The target is a cupin from an unclassified Chloroflexota bacterium.

Target sequence, possibly one domain of the protein (residues unprefixed): MLVQAVEPVIYEDIEALIKDIPPESIVSRTILKTEYGNVTLFGFDAGQSLSEHTSTRPAIMHFLRGEATVTLDEQVVDARPGTWIHMAAGQKHGILARTTVVMLLLLFNATE

Starting antibody Fv (heavy chain H:, light chain L:, each numbered sequentially): VH: EVQLVESGGGLVQPGGSLRLSCAASGFTIRYYEMHWVRQAPGKGLEWVASIDQDIGMKYYADSVKGRFTISADTSKNTAYLQMNSLRAEDTAVYYCAREDYSEALDYWGQGTLVTVSS VL: DIQMTQSPSSLSASVGDRVTITCRASQSIYSNLAWYQQKPGKAPKLLIYSASKLQSGVPSRFSGSRSGTDFTLTISSLQPEDFATYYCQQALDHPYTFGQGTKVEIK

The two are predicted to dock like this:
């Protein structure tokens, strides 16, 4: 059985992939997509939000640029560059960008 | 068994509206990104829209942006495509499809024909 | 947007022939590419995912490979049921664009 080697995925500056965020919009770029998880880079125009929802997968939010208000059930977090949040599957959360925001979202798939 | 059944296609005048439904069975759509793909008569496949409930995002092809809206009703296990301001070039068979963690559209419905008569 | 350029647009082949179809991405998509088979009047059927992984129930005469942004679907010995149209699709990022298709016809 031949097993095909997995080559590294390299971005020299992932934040640079979000160059233009149209007014009143949220844009995204897929960074990594694998059987064990996905990584998506988000760009929010100031004032944009993802309303409260849940994910069926555990997730990490990692903020690279800007300031956001993150709701986690009853908790409110002031997110800024460097903020790193782990969420279990089913955790209610919402995001309101107070400035232009760039954020990485890591989603972890179930394993055998 | 996984099944997807599209419905709601038909004949409509330019500028009209239709809502397509994609009823799913054998799996729960909440856990999967759901897609709409269309195929004009004698032409290739064109990706139209998708909804990913885990990240809270909806995505659209430029050709339909502003006119089509994708949605999902988890309680009915059904995805929808609301099509407004229809044009002749929207004439196609519309398929719904499931994307799983294998990074591909692994199950497709039979398709529903939309004809926009000029 | 990532463009997928598929070639040839059609080909004629005989049962038993080795058939090769190629697809080029306009930028790196790594191995995030799928191949589909579609017969007239039917929905597409997934053959290959992640560039080279065979979908369950698909015959082993089908294989996929990648070299950079060039992707290849190979049918090692064409069978009568393989006369169909084949599509590649990049599955890295939205919009999930398709190649224009390759029709494989009996010679």
């Amino acid at each position: 059985m031949l097993v095909q080697a997995v080559e590294p995925v390299i971005y020299e500056d992932i934040e640079a992939l979000i160059k233009d965020i149209p007014p009143e919009s949220i844009v995204s770029r897929t960074i990594l997509k694998t059987e064990y998880g996905n990584v998506t880079l988000f760009g929010f125009d100031a004032g944009q939000s993802l309303s409260e929802h849940t994910s069926t997968r555990p997730a990490i939010m990692h903020f690279l640029r800007g300031e956001a208000t993150v709701t986690l059930d009853e908790q409110v977090v002031d997110a800024r560059p460097g903020t790193w949040i782990h969420m279990a599957a089913g955790q209610k959360h919402g995001i309101l960008a107070r400035t232009t925001v760039v954020m990485l979202l890591l989603l972890f798939n179930a394993t055998e | 068994e996984v099944q997807l059944v599209e419905s709601g296609g038909g004949l409509v005048q330019p500028g009209g509206s239709l809502r397509l439904s994609c009823a799913a069975s054998g799996f729960t759509i909440r856990y999967y990104e759901m897609h709409w793909v269309r195929q004009a008569p004698g032409k290739g496949l064109e990706w139209v829209a998708s909804i990913d409930q885990d990240i809270g995002m909806k995505y659209y092809a430029d050709s339909v942006k502003g006119r089509f809206t994708i949605s999902a009703d988890t309680s009915k296990n059904t995805a929808y495509l609301q099509m407004n301001s229809l044009r002749a070039e929207d004439t196609a068979v519309y398929y719904c499809a499931r994307e799983d963690y294998s990074e591909a559209l692994d199950y497709w419905g039979q398709g529903t024909l939309v004809t926009v008569s000029s | 947007d990532i463009q997928m350029t598929q070639s040839p647009s059609s080909l004629s082949a005989s049962v038993g022939d080795r058939v090769t179809i190629t697809c080029r991405a306009s930028q790196s998509i790594y191995s995030n590419l799928a191949w589909y088979q579609q017969k007239p009047g039917k929905a597409p059927k997934l053959l290959i995912y992640s560039a080279s992984k065979l979908q369950s129930g698909v015959p082993s005469r089908f294989s996929g490979s990648r070299s950079g942004t060039d992707f290849t679907l190979t049918i090692s010995s064409l069978q009568p049921e393989d006369f169909a149209t084949y599509y590649c699709q990049q599955a890295l990022d939205h919009p999930y664009t398709f190649g224009q298709g390759t029709k494989v016809e009996i010679k």

Nothing here is measured in a laboratory: every structure and every outcome is computed.

## Candidate 1

H:R30→K with L:A91→I is predicted to be neutral, so the starting design remains the reference. In CDR-H1, lysine keeps arginine's packing against T56 and its hydrogen bond to the T54 backbone, giving up only the other bond to T54. In CDR-L3, position 91 bonds to K33 through its backbone, which isoleucine does just as alanine did.

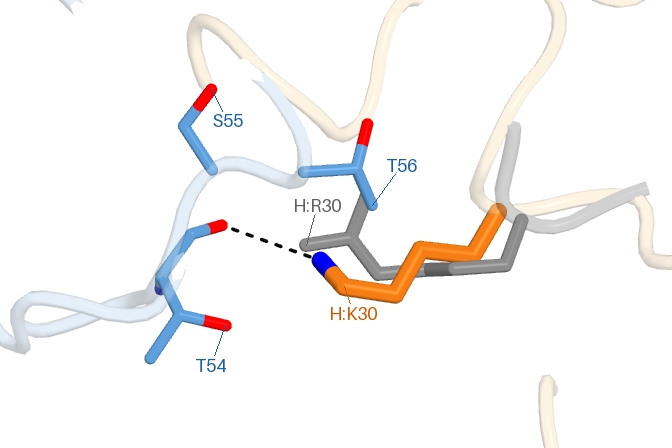
H:R30→K beside T54, S55 and T56, with the old side chain gray, the new one orange and target residues blue. The close-ups each come from a single predicted structure, whose polar contacts are dashed; the text counts only contacts that most of the models share.

## Candidate 2

With H:D54→R and L:D93→Q, predicted affinity is far lower. H:D54 in CDR-H2 lies against S55 and T56, hydrogen-bonds to T56 and forms a salt bridge with R57. L:D93 in CDR-L3 rests on R29 and T30 and bonds to T30. The candidate cannot be placed reliably, so its new contacts are unknown. Both mutations remove an acid beside a target arginine, and H:R54 plausibly turns attraction into repulsion.

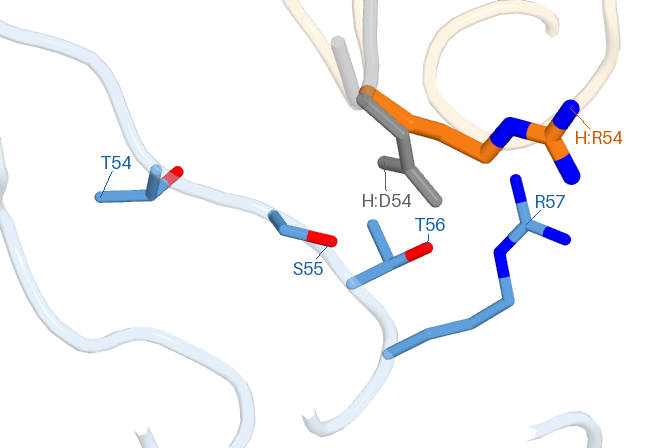
H:D54→R overlaid on the reference pose, with T54, S55, T56 and R57.

## Candidate 3

The pair L:N32→I and L:L92→E scores below the reference. Position 32 in CDR-L1 goes from grazing K33 to having no lasting contact. Glutamate at 92 gains a salt bridge with R29 but loses leucine's packing and backbone bond at T30. The binder shifts, bringing H:E33 to K33 and H:Y101 to T34 and E35, while contacts with T56, L107 and V9 fall away. The new charge pairs apparently do not make up for the lost fit.

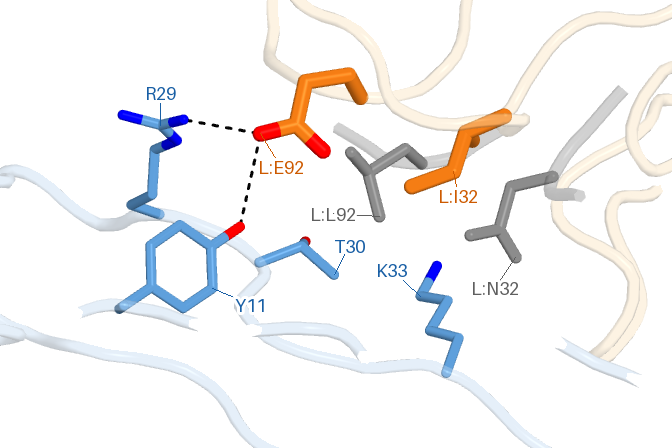
L:L92→E and L:N32→I with Y11, R29, T30 and K33.

## Candidate 4

Together, H:D52→V, H:D54→H and L:A91→V are predicted to be strongly deleterious. No dependable pose emerges. CDR-H2 loses both the aspartate that pairs with R57 and H:D52, which lightly brushes that arginine. Since position 91 accepted isoleucine in candidate 1, the heavy-chain mutations are the likelier cause.

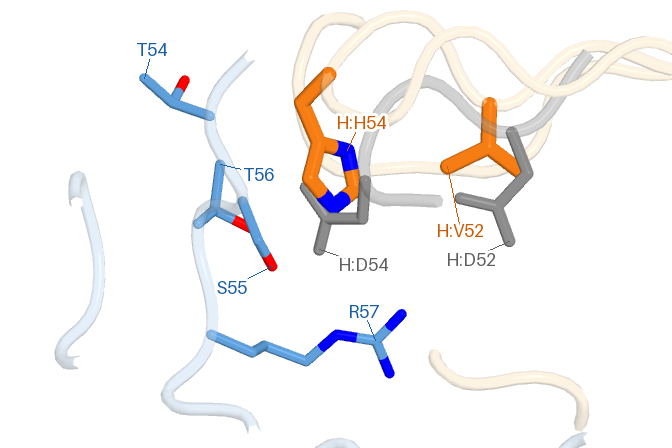
H:D54→H and H:D52→V superimposed on the reference pose, near T54, S55, T56 and R57.

## Candidate 5

H:D54→Q plus H:E103→Q gives a poorer predicted binder. Glutamine at 54 hydrogen-bonds to S55 and T56 but cannot form the salt bridge with R57. In CDR-H3, position 103 trades a bond to the E35 backbone for packing on T30 and K33. The pose moves: H:E33 and H:Y101 gain contacts along K33 to E35, while the light chain loses its V9 packing and its backbone bonds to K33 and T30. Hydrogen bonding at 54 may not be enough without the charge.

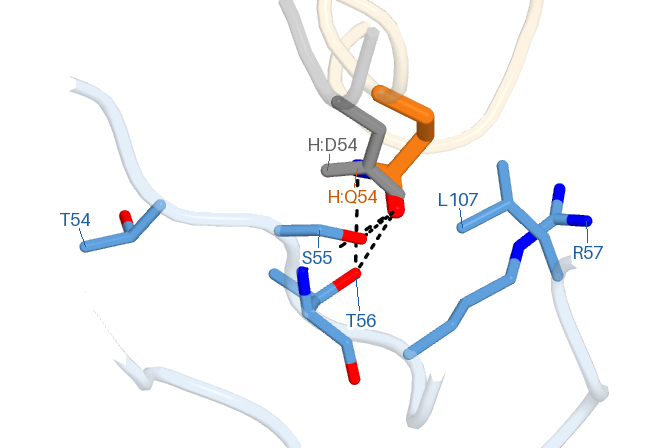
H:D54→Q among T54, S55, T56, R57 and L107.

## Candidate 6

Combining H:D54→H with H:I55→V ranks far lower, and the modelled complex is too uncertain to show contacts. In the reference, H:I55 sits on a hydrophobic patch of F42, L105 and L107, which the shorter valine would probably fill less well. Histidine also removes the negative charge next to R57. Either mutation could contribute.

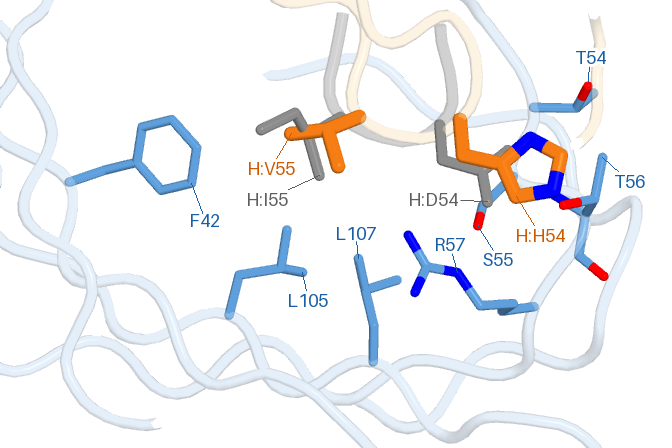
H:D54→H and H:I55→V laid onto the reference pose, with F42, T54 to R57, L105 and L107.

## Candidate 7

Predicted affinity is much lower with H:Y101→L, L:S52→D and L:L92→D. The CDR-H3 tyrosine packs against N109, whereas leucine only skims N109 and T34. In CDR-L2, position 52 loses its hydrogen bond to Q4. Aspartate at 92 pairs with R29 at the expense of the T30 contacts, as glutamate did. The binder shifts, and although H:D54 now packs against R57, its packing on S55 and T56 is lost, along with a bond from H:R30 to T54.

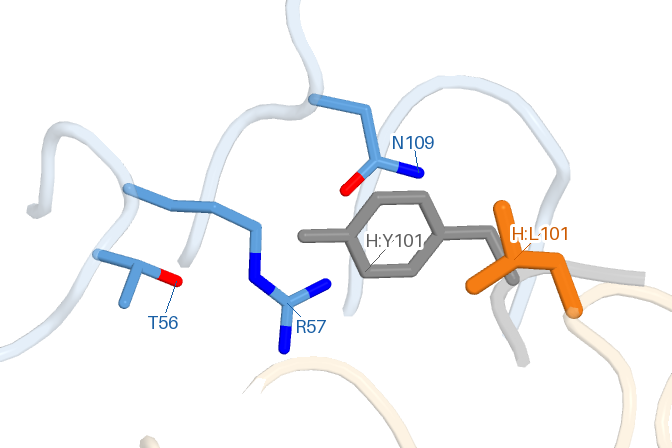
H:Y101→L with T56, R57 and N109.

## Candidate 8

The light-chain trio L:Y30→F, L:K53→I and L:L92→M is predicted to be deleterious. Phenylalanine in CDR-L1 leaves V9 for Y11, and methionine leaves T30, also for Y11. Isoleucine in CDR-L2 gives up the salt bridge with E35 and merely brushes Q4. H:Y101 gains packing on E35, but L:A91 loses its bond to K33, and L:D93 loses packing and a bond at T30. Hydrophobic contact with Y11 seems a poor exchange for these polar links.

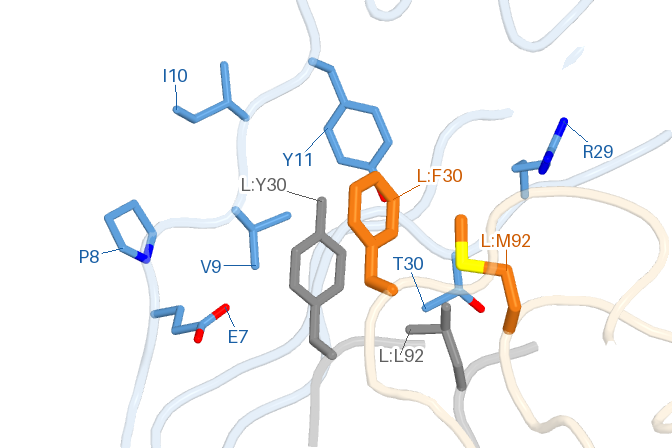
L:Y30→F and L:L92→M beside E7 to Y11, R29 and T30.

## Candidate 9

H:D52→T with H:D54→S scores far below the reference and yields no trustworthy pose. Both replacements are small and can hydrogen-bond, but neither is charged. This suggests that hydroxyl groups cannot stand in for the acids facing R57.

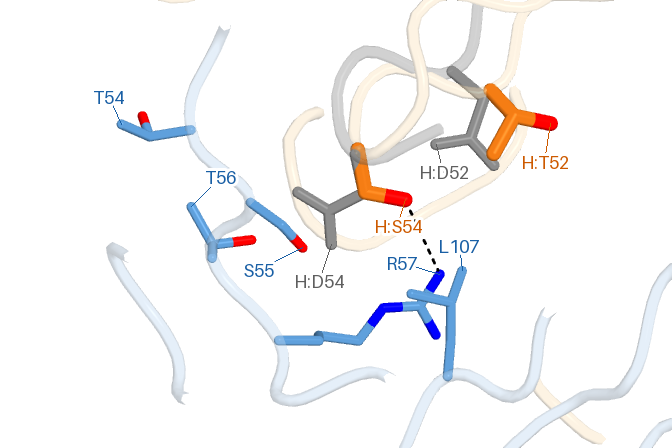
H:D54→S and H:D52→T with T54, S55, T56, R57 and L107.

## Candidate 10

A candidate carrying H:Y101→P and L:D93→Y ranks lower. Proline replaces tyrosine's packing on N109 with glancing contacts to it and several nearby residues, while H:S102 settles against E35. Tyrosine at 93 still lies on R29 and T30, but the hydrogen bonds to T30 disappear. Bulk at 93 probably does not substitute for a group that bonds to this strand, though the proline may share the cost.

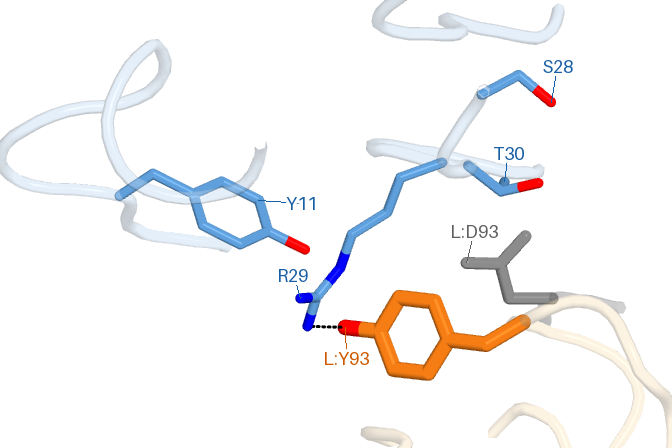
L:D93→Y next to Y11, S28, R29 and T30.

## Candidate 11

H:Q53→L, L:S31→T and L:A91→I together score above the reference, and this candidate replaces it. Position 53 in CDR-H2 only grazes H53 and T54, before and after. Position 31 in CDR-L1 has no stable contact either way, and 91 keeps its backbone bond to K33. H:D54 gains a hydrogen bond to S55, perhaps through a subtle adjustment of its loop, but the mutated residues' own contacts do not explain the gain.

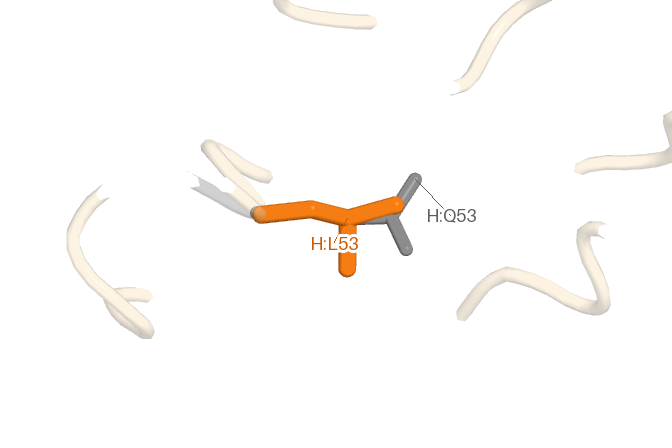
H:Q53→L, with no target residue near enough to be drawn.

## Candidate 12

H:D54→L, H:S102→A and L:Y49→W make a far poorer predicted binder, with no reliable placement on the target. In the new reference, H:D54 bonds to H53, S55 and T56 and pairs with R57, and a leucine side chain offers neither hydrogen bonds nor charge. H:S102 packs against K33, while the framework residue L:Y49 has no consistent contact. Losing the aspartate is the most plausible cause, though it is not isolated.

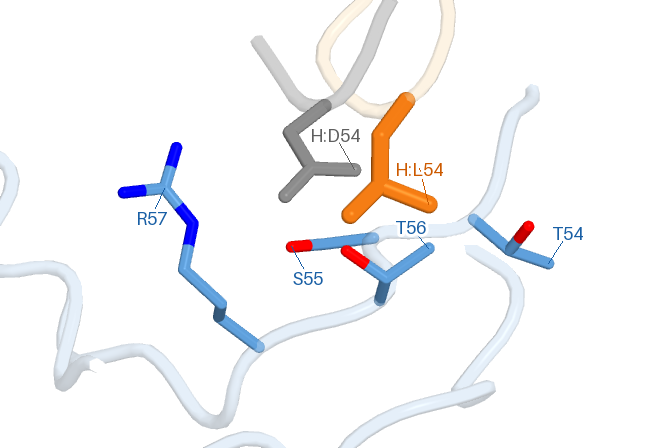
H:D54→L placed on the reference pose, alongside T54, S55, T56 and R57.

## Candidate 13

Pairing H:R30→K with L:Y96→W is predicted to be strongly deleterious. Lysine preserves arginine's contacts with T54 and T56. Tryptophan in CDR-L3 loses the tyrosine's hydrogen bond to K33 and hardly reaches that residue. Because H:K30 was part of a neutral pair in candidate 1, suspicion falls on position 96, where the larger ring lacks a hydroxyl for the lysine.

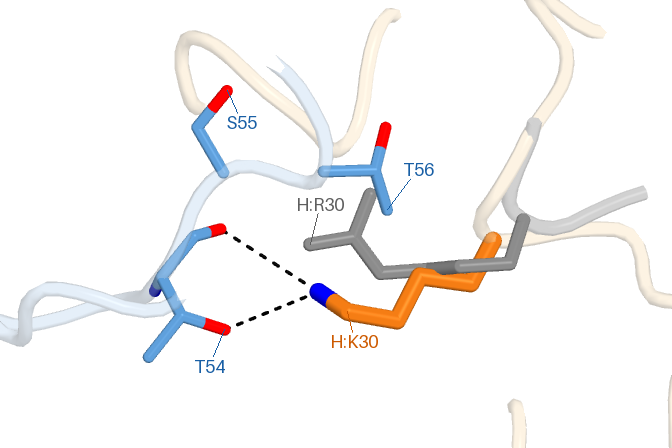
H:R30→K with T54, S55 and T56.

## Candidate 14

With H:E103→K and L:Y30→Q, predicted affinity is higher, and both mutations enter the reference. H:E103 had come to lie close to the like-charged E35, and lysine removes that pairing without making a lasting contact itself. Glutamine at 30 gives up tyrosine's bond to Y11, keeps the V9 packing, adds L32 and hydrogen-bonds to the backbone of I31 and K33. L:N32 also gains a bond to the K33 backbone. Small amides suit exposed backbone along a strand, but relief of repulsion may matter too.

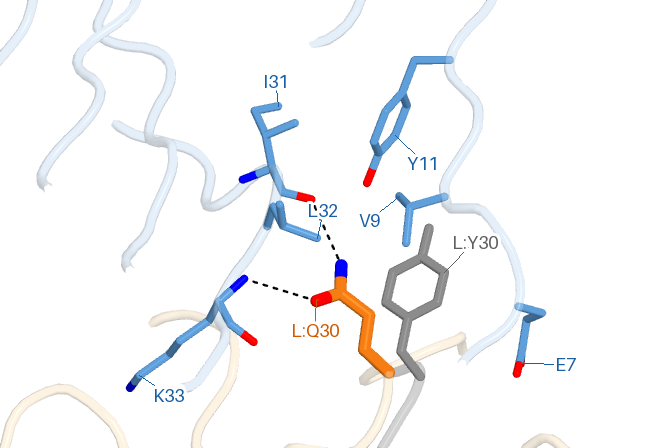
L:Y30→Q with E7, V9, Y11, I31, L32 and K33.

## Candidate 15

H:L53→M and H:G56→A are jointly predicted to be beneficial and are carried forward. Methionine brushes H53 and T54 just as leucine did. Glycine at 56 scarcely reached L50 and H53, whereas alanine packs against H53. The added methyl may fill a small gap beside CDR-H2, although its effect cannot be separated from the methionine's. The gain comes despite H:D54 losing its backbone bond to H53 and H:I55 losing contact with L107.

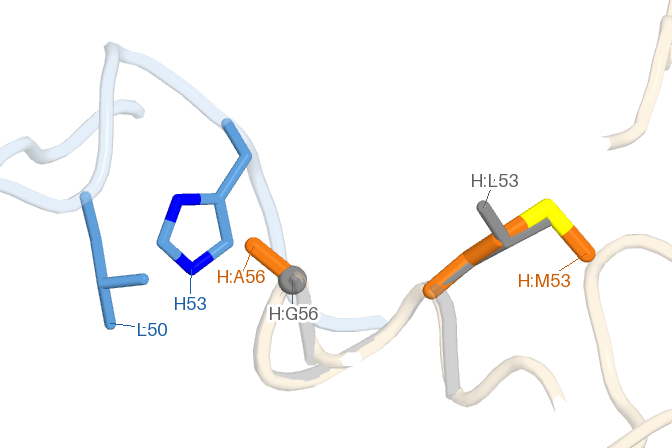
H:G56→A and H:L53→M beside L50 and H53.

## Candidate 16

H:D54→N with H:Y59→F ranks lower than the reference. Asparagine, close to aspartate in shape, still packs on S55 and bonds to T56. It loses the R57 salt bridge, the bond to S55 and the packing on T56. Phenylalanine at 59 in CDR-H2 lacks the hydroxyl that bonded to S28 and makes only faint contact there. Both mutations keep the shape while removing a polar interaction, so either may account for the drop.

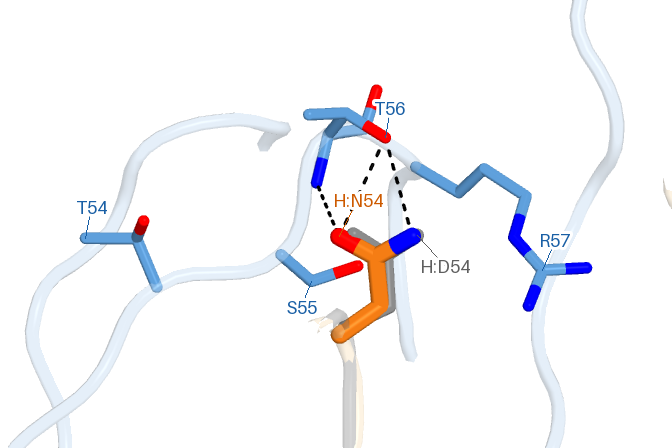
H:D54→N against T54, S55, T56 and R57.

## The resulting design

Candidate 15 is the best design overall, ranking far higher than the start with a confidently predicted interface. It carries H:Q53→M, H:G56→A, H:E103→K, L:Y30→Q, L:S31→T and L:A91→I.

Final sequence: VH: EVQLVESGGGLVQPGGSLRLSCAASGFTIRYYEMHWVRQAPGKGLEWVASIDMDIAMKYYADSVKGRFTISADTSKNTAYLQMNSLRAEDTAVYYCAREDYSKALDYWGQGTLVTVSS VL: DIQMTQSPSSLSASVGDRVTITCRASQSIQTNLAWYQQKPGKAPKLLIYSASKLQSGVPSRFSGSRSGTDFTLTISSLQPEDFATYYCQQILDHPYTFGQGTKVEIK

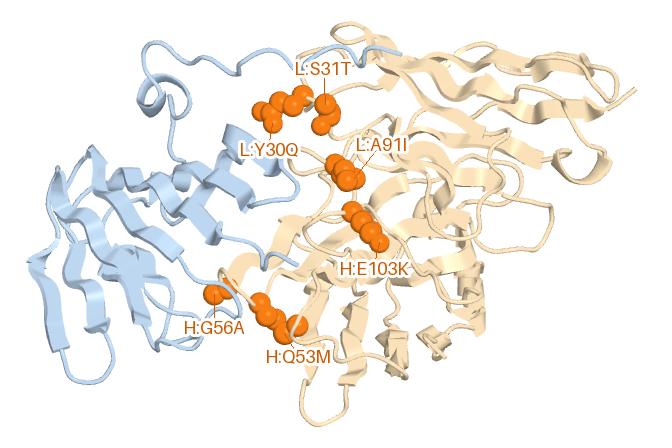
The whole final complex, with the target pale blue, the binder pale orange and side chains that differ from the start as orange spheres.

## What the predictions favor

At the target loop from T54 to R57, the predictions favor H:D54, a short acid that both hydrogen-bonds and pairs with R57. Every candidate replacing it ranks lower, always with other mutations present, and those with asparagine or glutamine fall least. Nearby, position H:30 accepts a long basic side chain, and H:A56 offers a small surface for H53. Hydrophobic H:I55 and H:M57 cover F42, L105 and I26.

Along the strand from S28 to K33, the favored partners are mostly polar. H:Y59 presents a hydroxyl to S28, L:D93 bonds to T30, and the amides L:Q30 and L:N32 meet the backbone. K33 pairs with H:E99 and bonds to L:Y96, while L:L92 packs on T30. The basic L:K53 and L:R66 face E35 and E7, and H:Y101 ends up with its ring against R57.

The predictions argue against removing the acid facing R57, dropping the tyrosine hydroxyls at H:59 and L:96, shrinking H:Y101, or trading the T30 contacts of L:L92 for a salt bridge with R29. An acid at H:103 near E35 may also be best avoided. Since no mutation is tested alone, each of these preferences is an inference from combinations.